# Design review: a nanobody against the nitrogen fixation protein NifQ

## The two chains and the site

The target is NifQ, a nitrogen fixation protein from Pseudomonadota; the sequence used here may be one domain of it. The binder is a nanobody of 120 residues. Both chains are numbered sequentially from their first residue, so binder positions do not follow an antibody numbering scheme.

Target sequence: MSDADLLLRREELQQRILAHARGQANDALLAKMLASRALGLGELPSDLGLGMAGFAAMLERHFPGLRWSLEDDARHADRYAELEELVALMLEHVATPDIEVVAMARIVAAACMGGNHLWEDLGLWKRADLTELMTRNFPALAEKNNRDMKWKKFLYKQLCLREGIYICRAPSCEVCADYAKCFEPKE

Starting binder sequence: QVQLVETGGGLVQAGGSLRLSCAASGNTLSNYAMGWFRQAPGKQRELVAAIGTLGVELYADSVKGRFTISRDNTKGSVYLQMNSLKPEDTAVYYCAAYNEGGGFYGGKYWGRGTQVTVSS

Every structure and every change in binding described below is computed; none has been measured.

In the starting model, the binder meets two neighboring surfaces of the target. One is a helix running from M52 to E60, mostly small or nonpolar residues with the acidic E60 at its end. The other is a strand, R67 to L70, reached through a loop containing P64, G65 and L66.

The binder's CDR2 does most of the work. T53, L54, G55 and V56 gather around target E60, E57 forms a salt bridge with target R67, and L58 sits against target F55, A56 and W68. The backbones of E57 and Y59 pair with the target strand. From CDR3, F104 rests on target A53 and A56, while Y105 reaches G54, A57 and I99. Framework residues F37 and L47 touch target M52, and D61 lies close to target E71, which carries the same charge.

The starting design is the first baseline. Each round changes the current baseline, and a mutation is kept only if the predicted binding improves.

## The CDR3 glycines and the E60 corner

The first round makes the mutation G to R at position 101. This CDR3 glycine has no steady contact with the target. As far as binding the target goes, the change is predicted to be detrimental, and the baseline stays. R101 finds no steady partner either, and F104 loses its contact with target A53. The contacts do not fully explain the drop; a large charged side chain with nothing to pair with may simply be a poor fit in this loop.

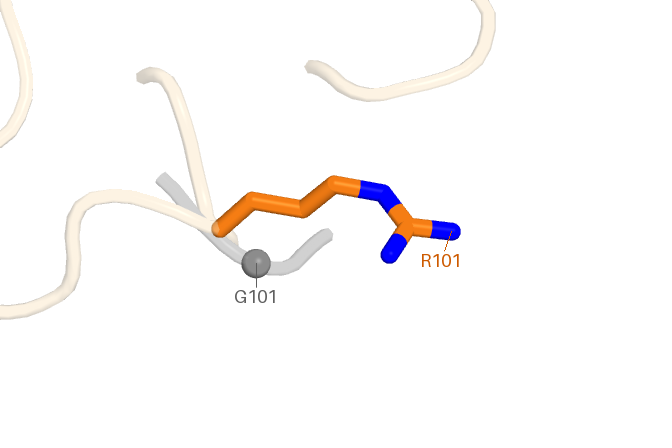
Close-up of G to R at position 101, with the old side chain in gray and the new one in orange; no target residue is close enough to be drawn in blue. The close-ups each come from a single predicted structure, whose polar contacts are dashed; the text counts only contacts that most of the models share.

The next round is T to K at position 53 in CDR2. T53 hydrogen-bonds to target E60 through both its backbone and its side chain. Benchmarked against the baseline, the K53 variant ranks lower for predicted binding and is not kept. K53 retains only the backbone bond, the pose shifts, and F104 again loses target A53. Lysine's positive charge might be expected to suit E60, yet no salt bridge appears, and the contacts leave the result only partly explained.

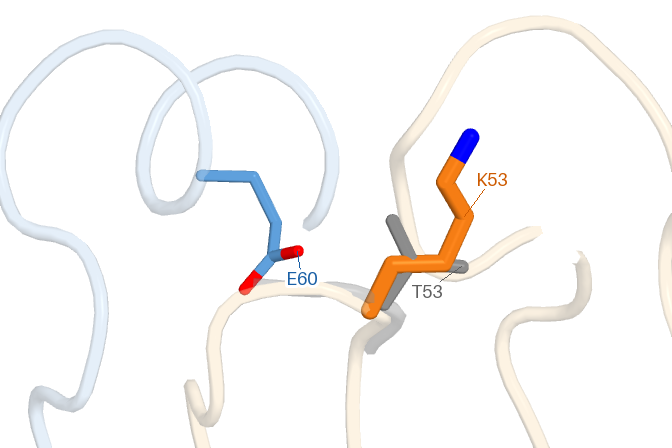
Close-up of T to K at position 53, with target residue E60.

Two mutations come together in the following round: T to E at position 53 and Y to F at position 59. T53 has the E60 bonds just described, while the backbone of Y59 pairs with target W68 and L70. In this double mutant, predicted target binding is preserved, at about the baseline's level, so the baseline does not change. E53 keeps the backbone bond to E60 and F59 keeps both strand bonds. E100 gains a contact with target A57, while F104 loses A53 and A56. F59 retains the aromatic ring, which may be why the loss of the hydroxyl is tolerated, though the pair cannot be separated.

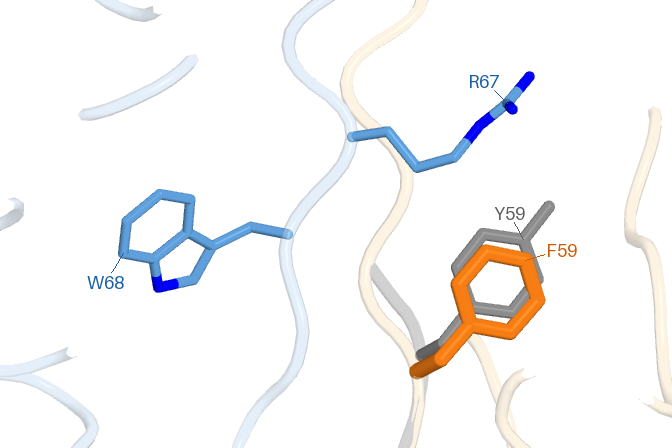
Close-up of Y to F at position 59, with target residues R67 and W68.

## Position 105 in CDR3

Here the mutation is Y to R at position 105. Y105 lies against target G54, A57 and I99, a largely nonpolar patch. The predicted affinity shows a steep decline from the baseline, which stays in place. R105 forms a salt bridge with target D72, and A50 gains contact with target M52, but the pose shifts. CDR2 pays for it: L54 loses its backbone bond to G65, V56 its contact with P64, and E57 its packing on R67. A charged side chain is probably a poor replacement for an aromatic one on this patch, and the new salt bridge does not make up the difference.

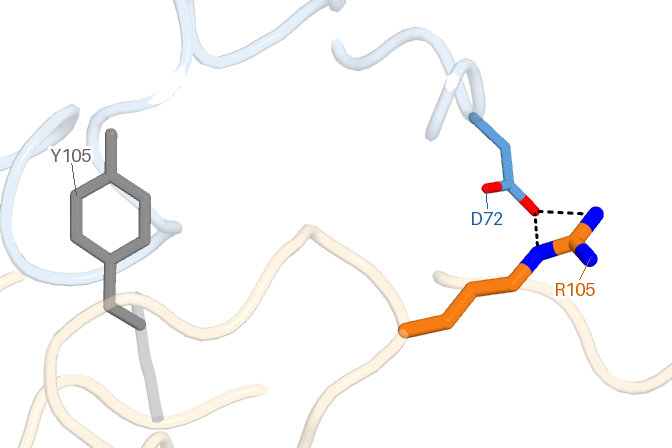
Close-up of Y to R at position 105, with the old binder laid onto the new pose and target residue D72 drawn.

## Along CDR2, from position 52 to 59

This round tests L to I at position 54. L54 covers target E60, bonds to it through its backbone, and pairs backbone to backbone with target G65. As far as binding the target goes, the mutation is predicted to be strongly detrimental, and the baseline holds. The model no longer settles on a reliable placement, so there are no new contacts to interpret. Isoleucine is as nonpolar as leucine and similar in size, so the likely issue is its different, branched shape.

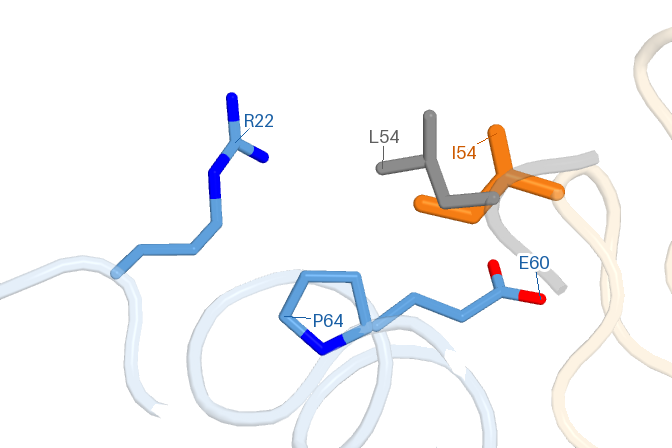
Close-up of L to I at position 54, with target residues R22, E60 and P64.

Next is V to F at position 56. V56 nestles against target L59, E60 and P64 and bonds to E60 through its backbone. Benchmarked against the baseline, the F56 variant ranks far lower for predicted binding and is dropped. The complex has no dependable pose. The phenylalanine ring is much larger than valine's side chain, and is probably too bulky for this spot.

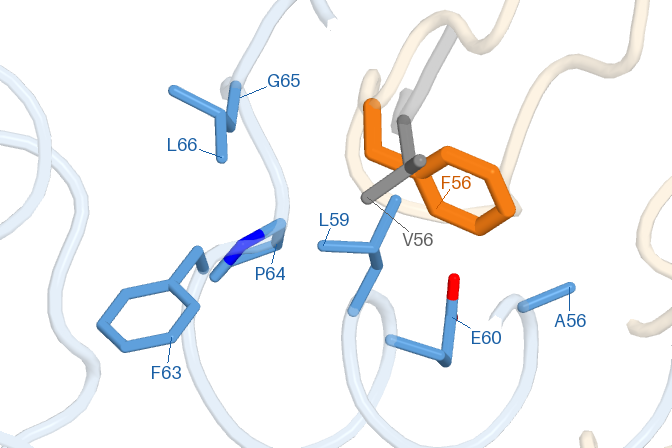
Close-up of V to F at position 56, with target residues A56, L59, E60, F63, P64, G65 and L66.

The mutation G to D at position 52 follows. G52 only grazes target E60. With D52, predicted target binding is severely diminished, and the baseline is unchanged. Again the model gives no trustworthy arrangement. Aspartate brings both bulk and negative charge close to the acidic E60, where glycine has neither.

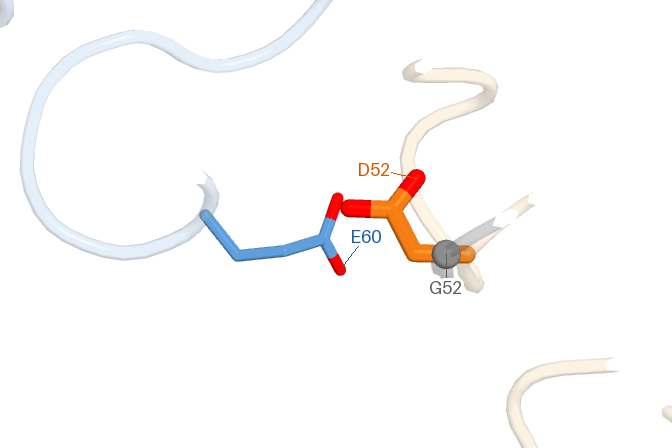
Close-up of G to D at position 52, with the variant laid onto the earlier design's pose and target residue E60 drawn.

Two mutations are paired next: G to N at position 52 and Y to T at position 105. G52 has its slight brush with E60, and Y105 its contacts with target G54, A57 and I99. The predicted affinity falls far below the baseline, which is retained. No reliable pose remains. Asparagine is uncharged but still larger than glycine, and threonine lacks tyrosine's aromatic ring; either change could contribute, and this round cannot say which matters more.

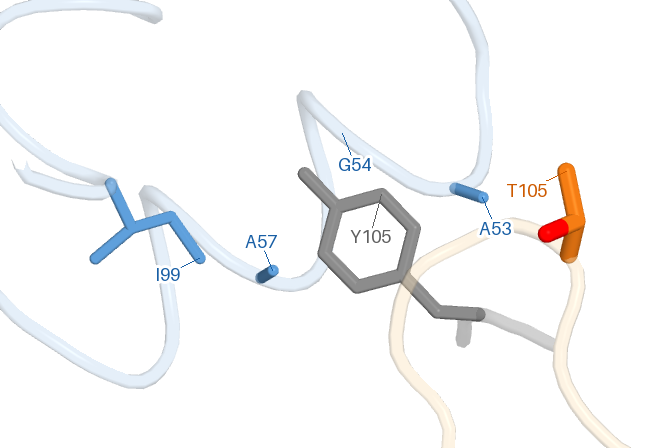
Close-up of Y to T at position 105, with the variant laid onto the earlier design's pose and target residues A53, G54, A57 and I99 drawn.

Another pair joins CDR2 to CDR3: L to N at position 54 and F to V at position 104. L54 covers E60 and pairs with G65, while F104 rests on target A53 and A56. As far as binding the target goes, the combination is predicted to be strongly detrimental and is not carried forward. The binding pose is lost. Asparagine swaps a nonpolar side chain for a polar one and valine is smaller than phenylalanine, but the two effects cannot be told apart.

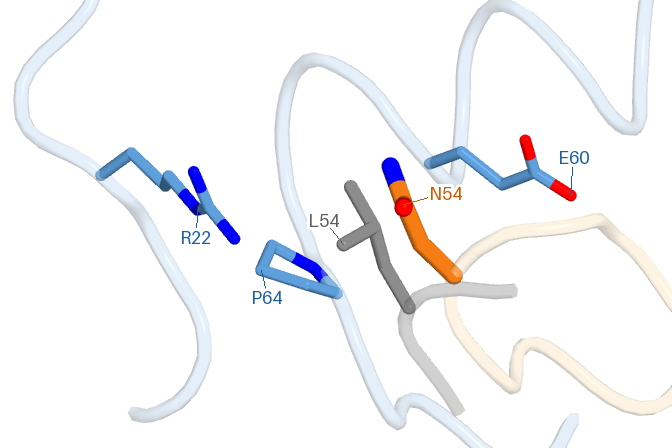
Close-up of L to N at position 54, with target residues R22, E60 and P64.

The round after that is E to Y at position 57. E57 forms a salt bridge with target R67 and bonds through its backbone to target L66 and W68. Benchmarked against the baseline, the Y57 variant ranks far lower for predicted binding, so E57 remains. The model cannot place the complex with confidence. Tyrosine has no negative charge to offer R67, which is the likeliest reason.

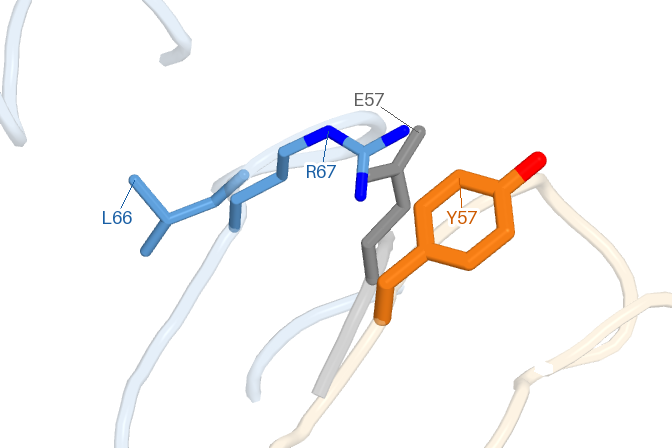
Close-up of E to Y at position 57, with target residues L66 and R67.

Two more CDR2 mutations are made together: L to P at position 54 and L to I at position 58. L54 has the E60 and G65 contacts, and L58 sits against target F55, A56 and W68. In this double mutant, predicted target binding is greatly diminished, and the baseline stays. No credible pose survives. Both changes alter the shape of a nonpolar side chain at the interface, and the fault cannot be assigned to one of them.

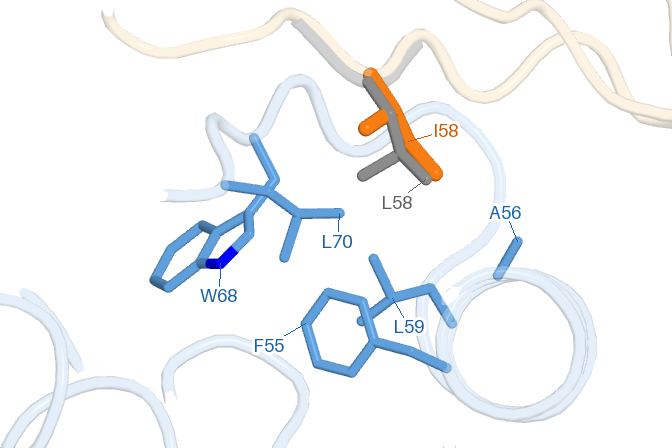
Close-up of L to I at position 58, with the variant laid onto the earlier design's pose and target residues F55, A56, L59, W68 and L70 drawn.

At the end of this stretch, the mutation is Y to S at position 59, where the Y59 backbone pairs with target W68 and L70. The predicted affinity shows a decline from the baseline, which is kept. S59 makes the same backbone bonds, so these do not account for the drop. Serine does lose the bulky aromatic ring, which fits with F59 being tolerated earlier.

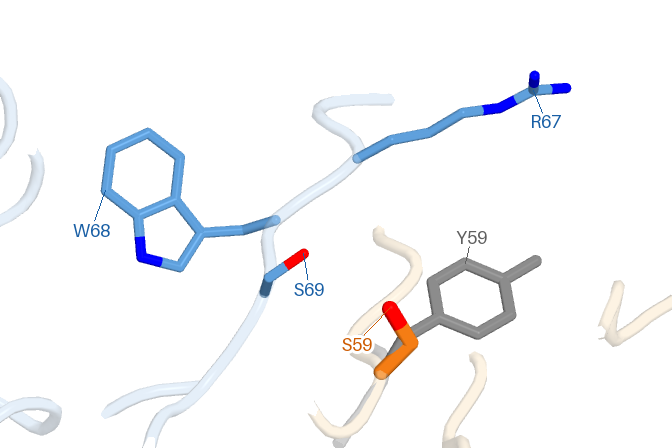
Close-up of Y to S at position 59, with target residues R67, W68 and S69.

## CDR3 against the alanine helix

This round combines Y to F at position 98 with E to L at position 100. Y98 only skims target M52, and E100 has no steady contact. As far as binding the target goes, the pair is predicted to be beneficial, so both mutations enter the new baseline. F98 now sits firmly against M52, and L100 covers target A53, A56 and A57. F104 gives up its contacts with A53 and A56. The likely reason is that nonpolar side chains suit this nonpolar helix face, though the two mutations share the credit.

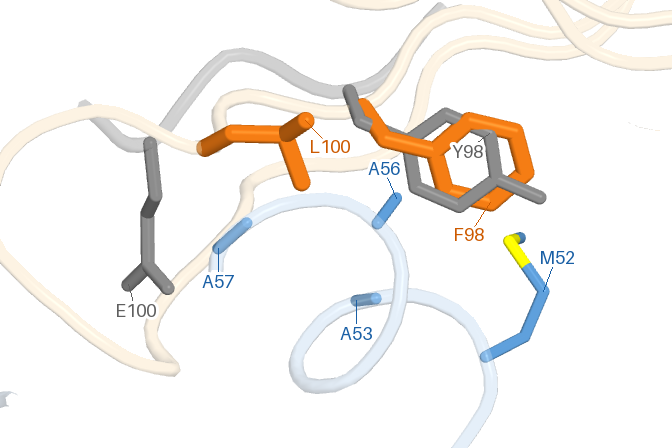
Close-up of E to L at position 100 and Y to F at position 98, with the old binder laid onto the new pose and target residues M52, A53, A56 and A57 drawn.

## CDR2 on the new baseline

Starting from the design with F98 and L100, this round makes E to Q at position 57 and L to E at position 58. E57 holds the salt bridge to target R67, and L58 sits against F55, A56 and W68. Benchmarked against the baseline, the double mutant ranks far lower for predicted binding and is discarded. The pose breaks down. Glutamine removes the charge facing R67, and glutamate puts a charge among nonpolar residues; either or both may be responsible.

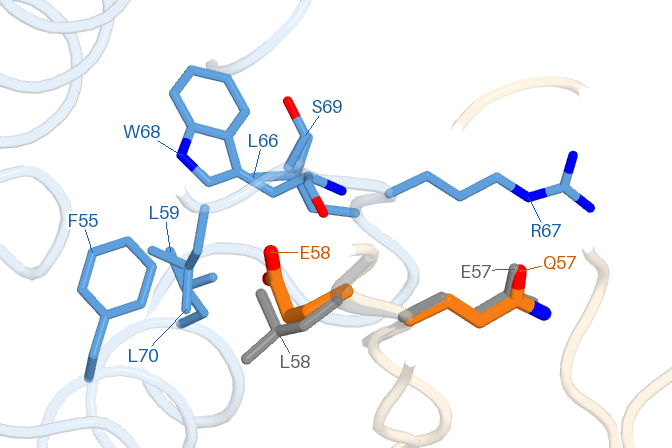
Close-up of L to E at position 58 and E to Q at position 57, with the variant laid onto the earlier design's pose and target residues F55, L59, L66, R67, W68, S69 and L70 drawn.

Position 53 returns with T to P. T53 still bonds to target E60 through backbone and side chain. With P53, predicted target binding is enhanced, and the mutation joins the baseline. Both hydrogen bonds disappear, and the proline rests against E60 instead. The contacts alone do not explain a gain; they suggest only that compact, nonpolar contact can stand in for those bonds here.

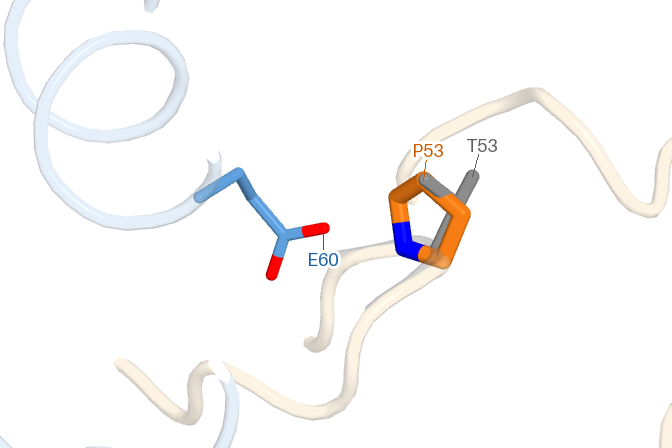
Close-up of T to P at position 53, with target residue E60.

With P53 in place, the next mutation is L to G at position 54. L54 now touches target P64 as well as E60, and keeps its backbone bonds to E60 and G65. The predicted affinity shows a decline from the baseline, so L54 stays. G54 preserves the backbone bonds but loses the side chain's contacts with E60 and P64, and that missing nonpolar cover is the probable cause.

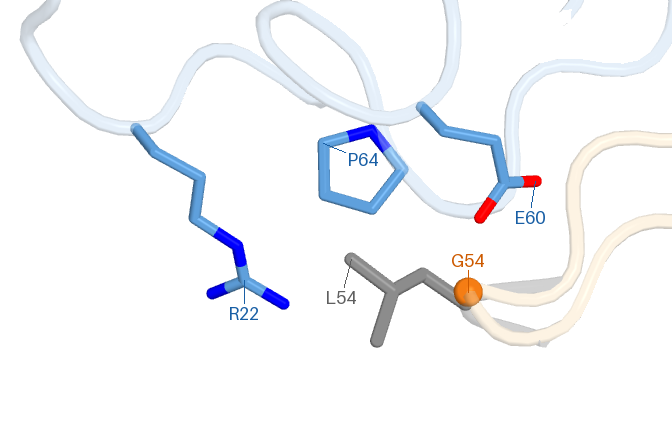
Close-up of L to G at position 54, with target residues R22, E60 and P64.

## The finished complex

The best design carries three mutations relative to the start: T to P at position 53, Y to F at position 98 and E to L at position 100. Its predicted binding is far better than the starting design's, and the modelled interface is confident.

Final binder sequence: QVQLVETGGGLVQAGGSLRLSCAASGNTLSNYAMGWFRQAPGKQRELVAAIGPLGVELYADSVKGRFTISRDNTKGSVYLQMNSLKPEDTAVYYCAAFNLGGGFYGGKYWGRGTQVTVSS

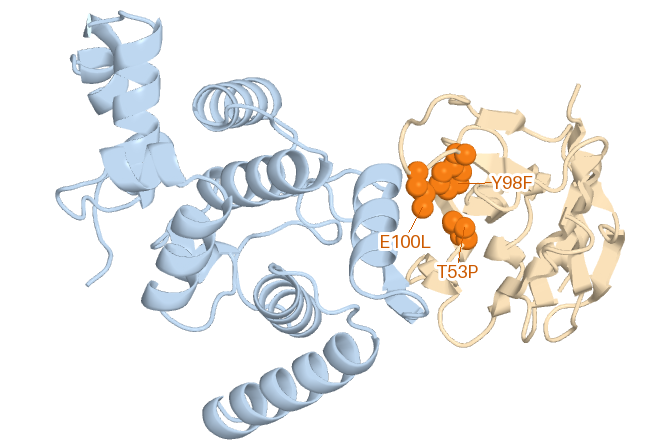
The whole final complex, with the target in pale blue, the binder in pale orange, and the side chains that differ from the start shown as orange spheres.

## What this target wants from a binder

The predictions favor a binder whose CDR2 lies along the target strand and the E60 corner while CDR3 covers the helix with nonpolar side chains.

In CDR2, position 54 favors leucine. Isoleucine and glycine each lower predicted binding on their own, and asparagine and proline fail in company with other mutations. Position 56 favors valine over the much larger phenylalanine. Position 57 favors glutamate, whose negative charge faces target R67; tyrosine loses the pose alone, and glutamine does so alongside a second change. Position 58 appears to want leucine, but both of its variants were tested in pairs. Position 59 seems to need an aromatic ring, since serine is worse and phenylalanine is tolerated in a pair.

Next to E60, position 52 is best left as glycine: aspartate is strongly unfavorable, and asparagine fails in a pair. Position 53 is more permissive. Proline is favored, glutamate is roughly neutral in a pair, and lysine is worse, so a positive charge near E60 is not a dependable gain.

In CDR3, phenylalanine at 98 and leucine at 100 are favored together, against M52 and the helix alanines. Arginine at 105 is strongly unfavorable, and threonine fails in a pair, so tyrosine is the safer choice, even though it makes no steady contact in the final model. Arginine at 101 also lowers predicted binding.

What to avoid, then, is charge against the nonpolar helix, extra bulk at positions 52 and 56, and loss of the negative charge facing R67. Keeping the backbone bonds is not enough: G54 and S59 both retain them and are still predicted to bind less well.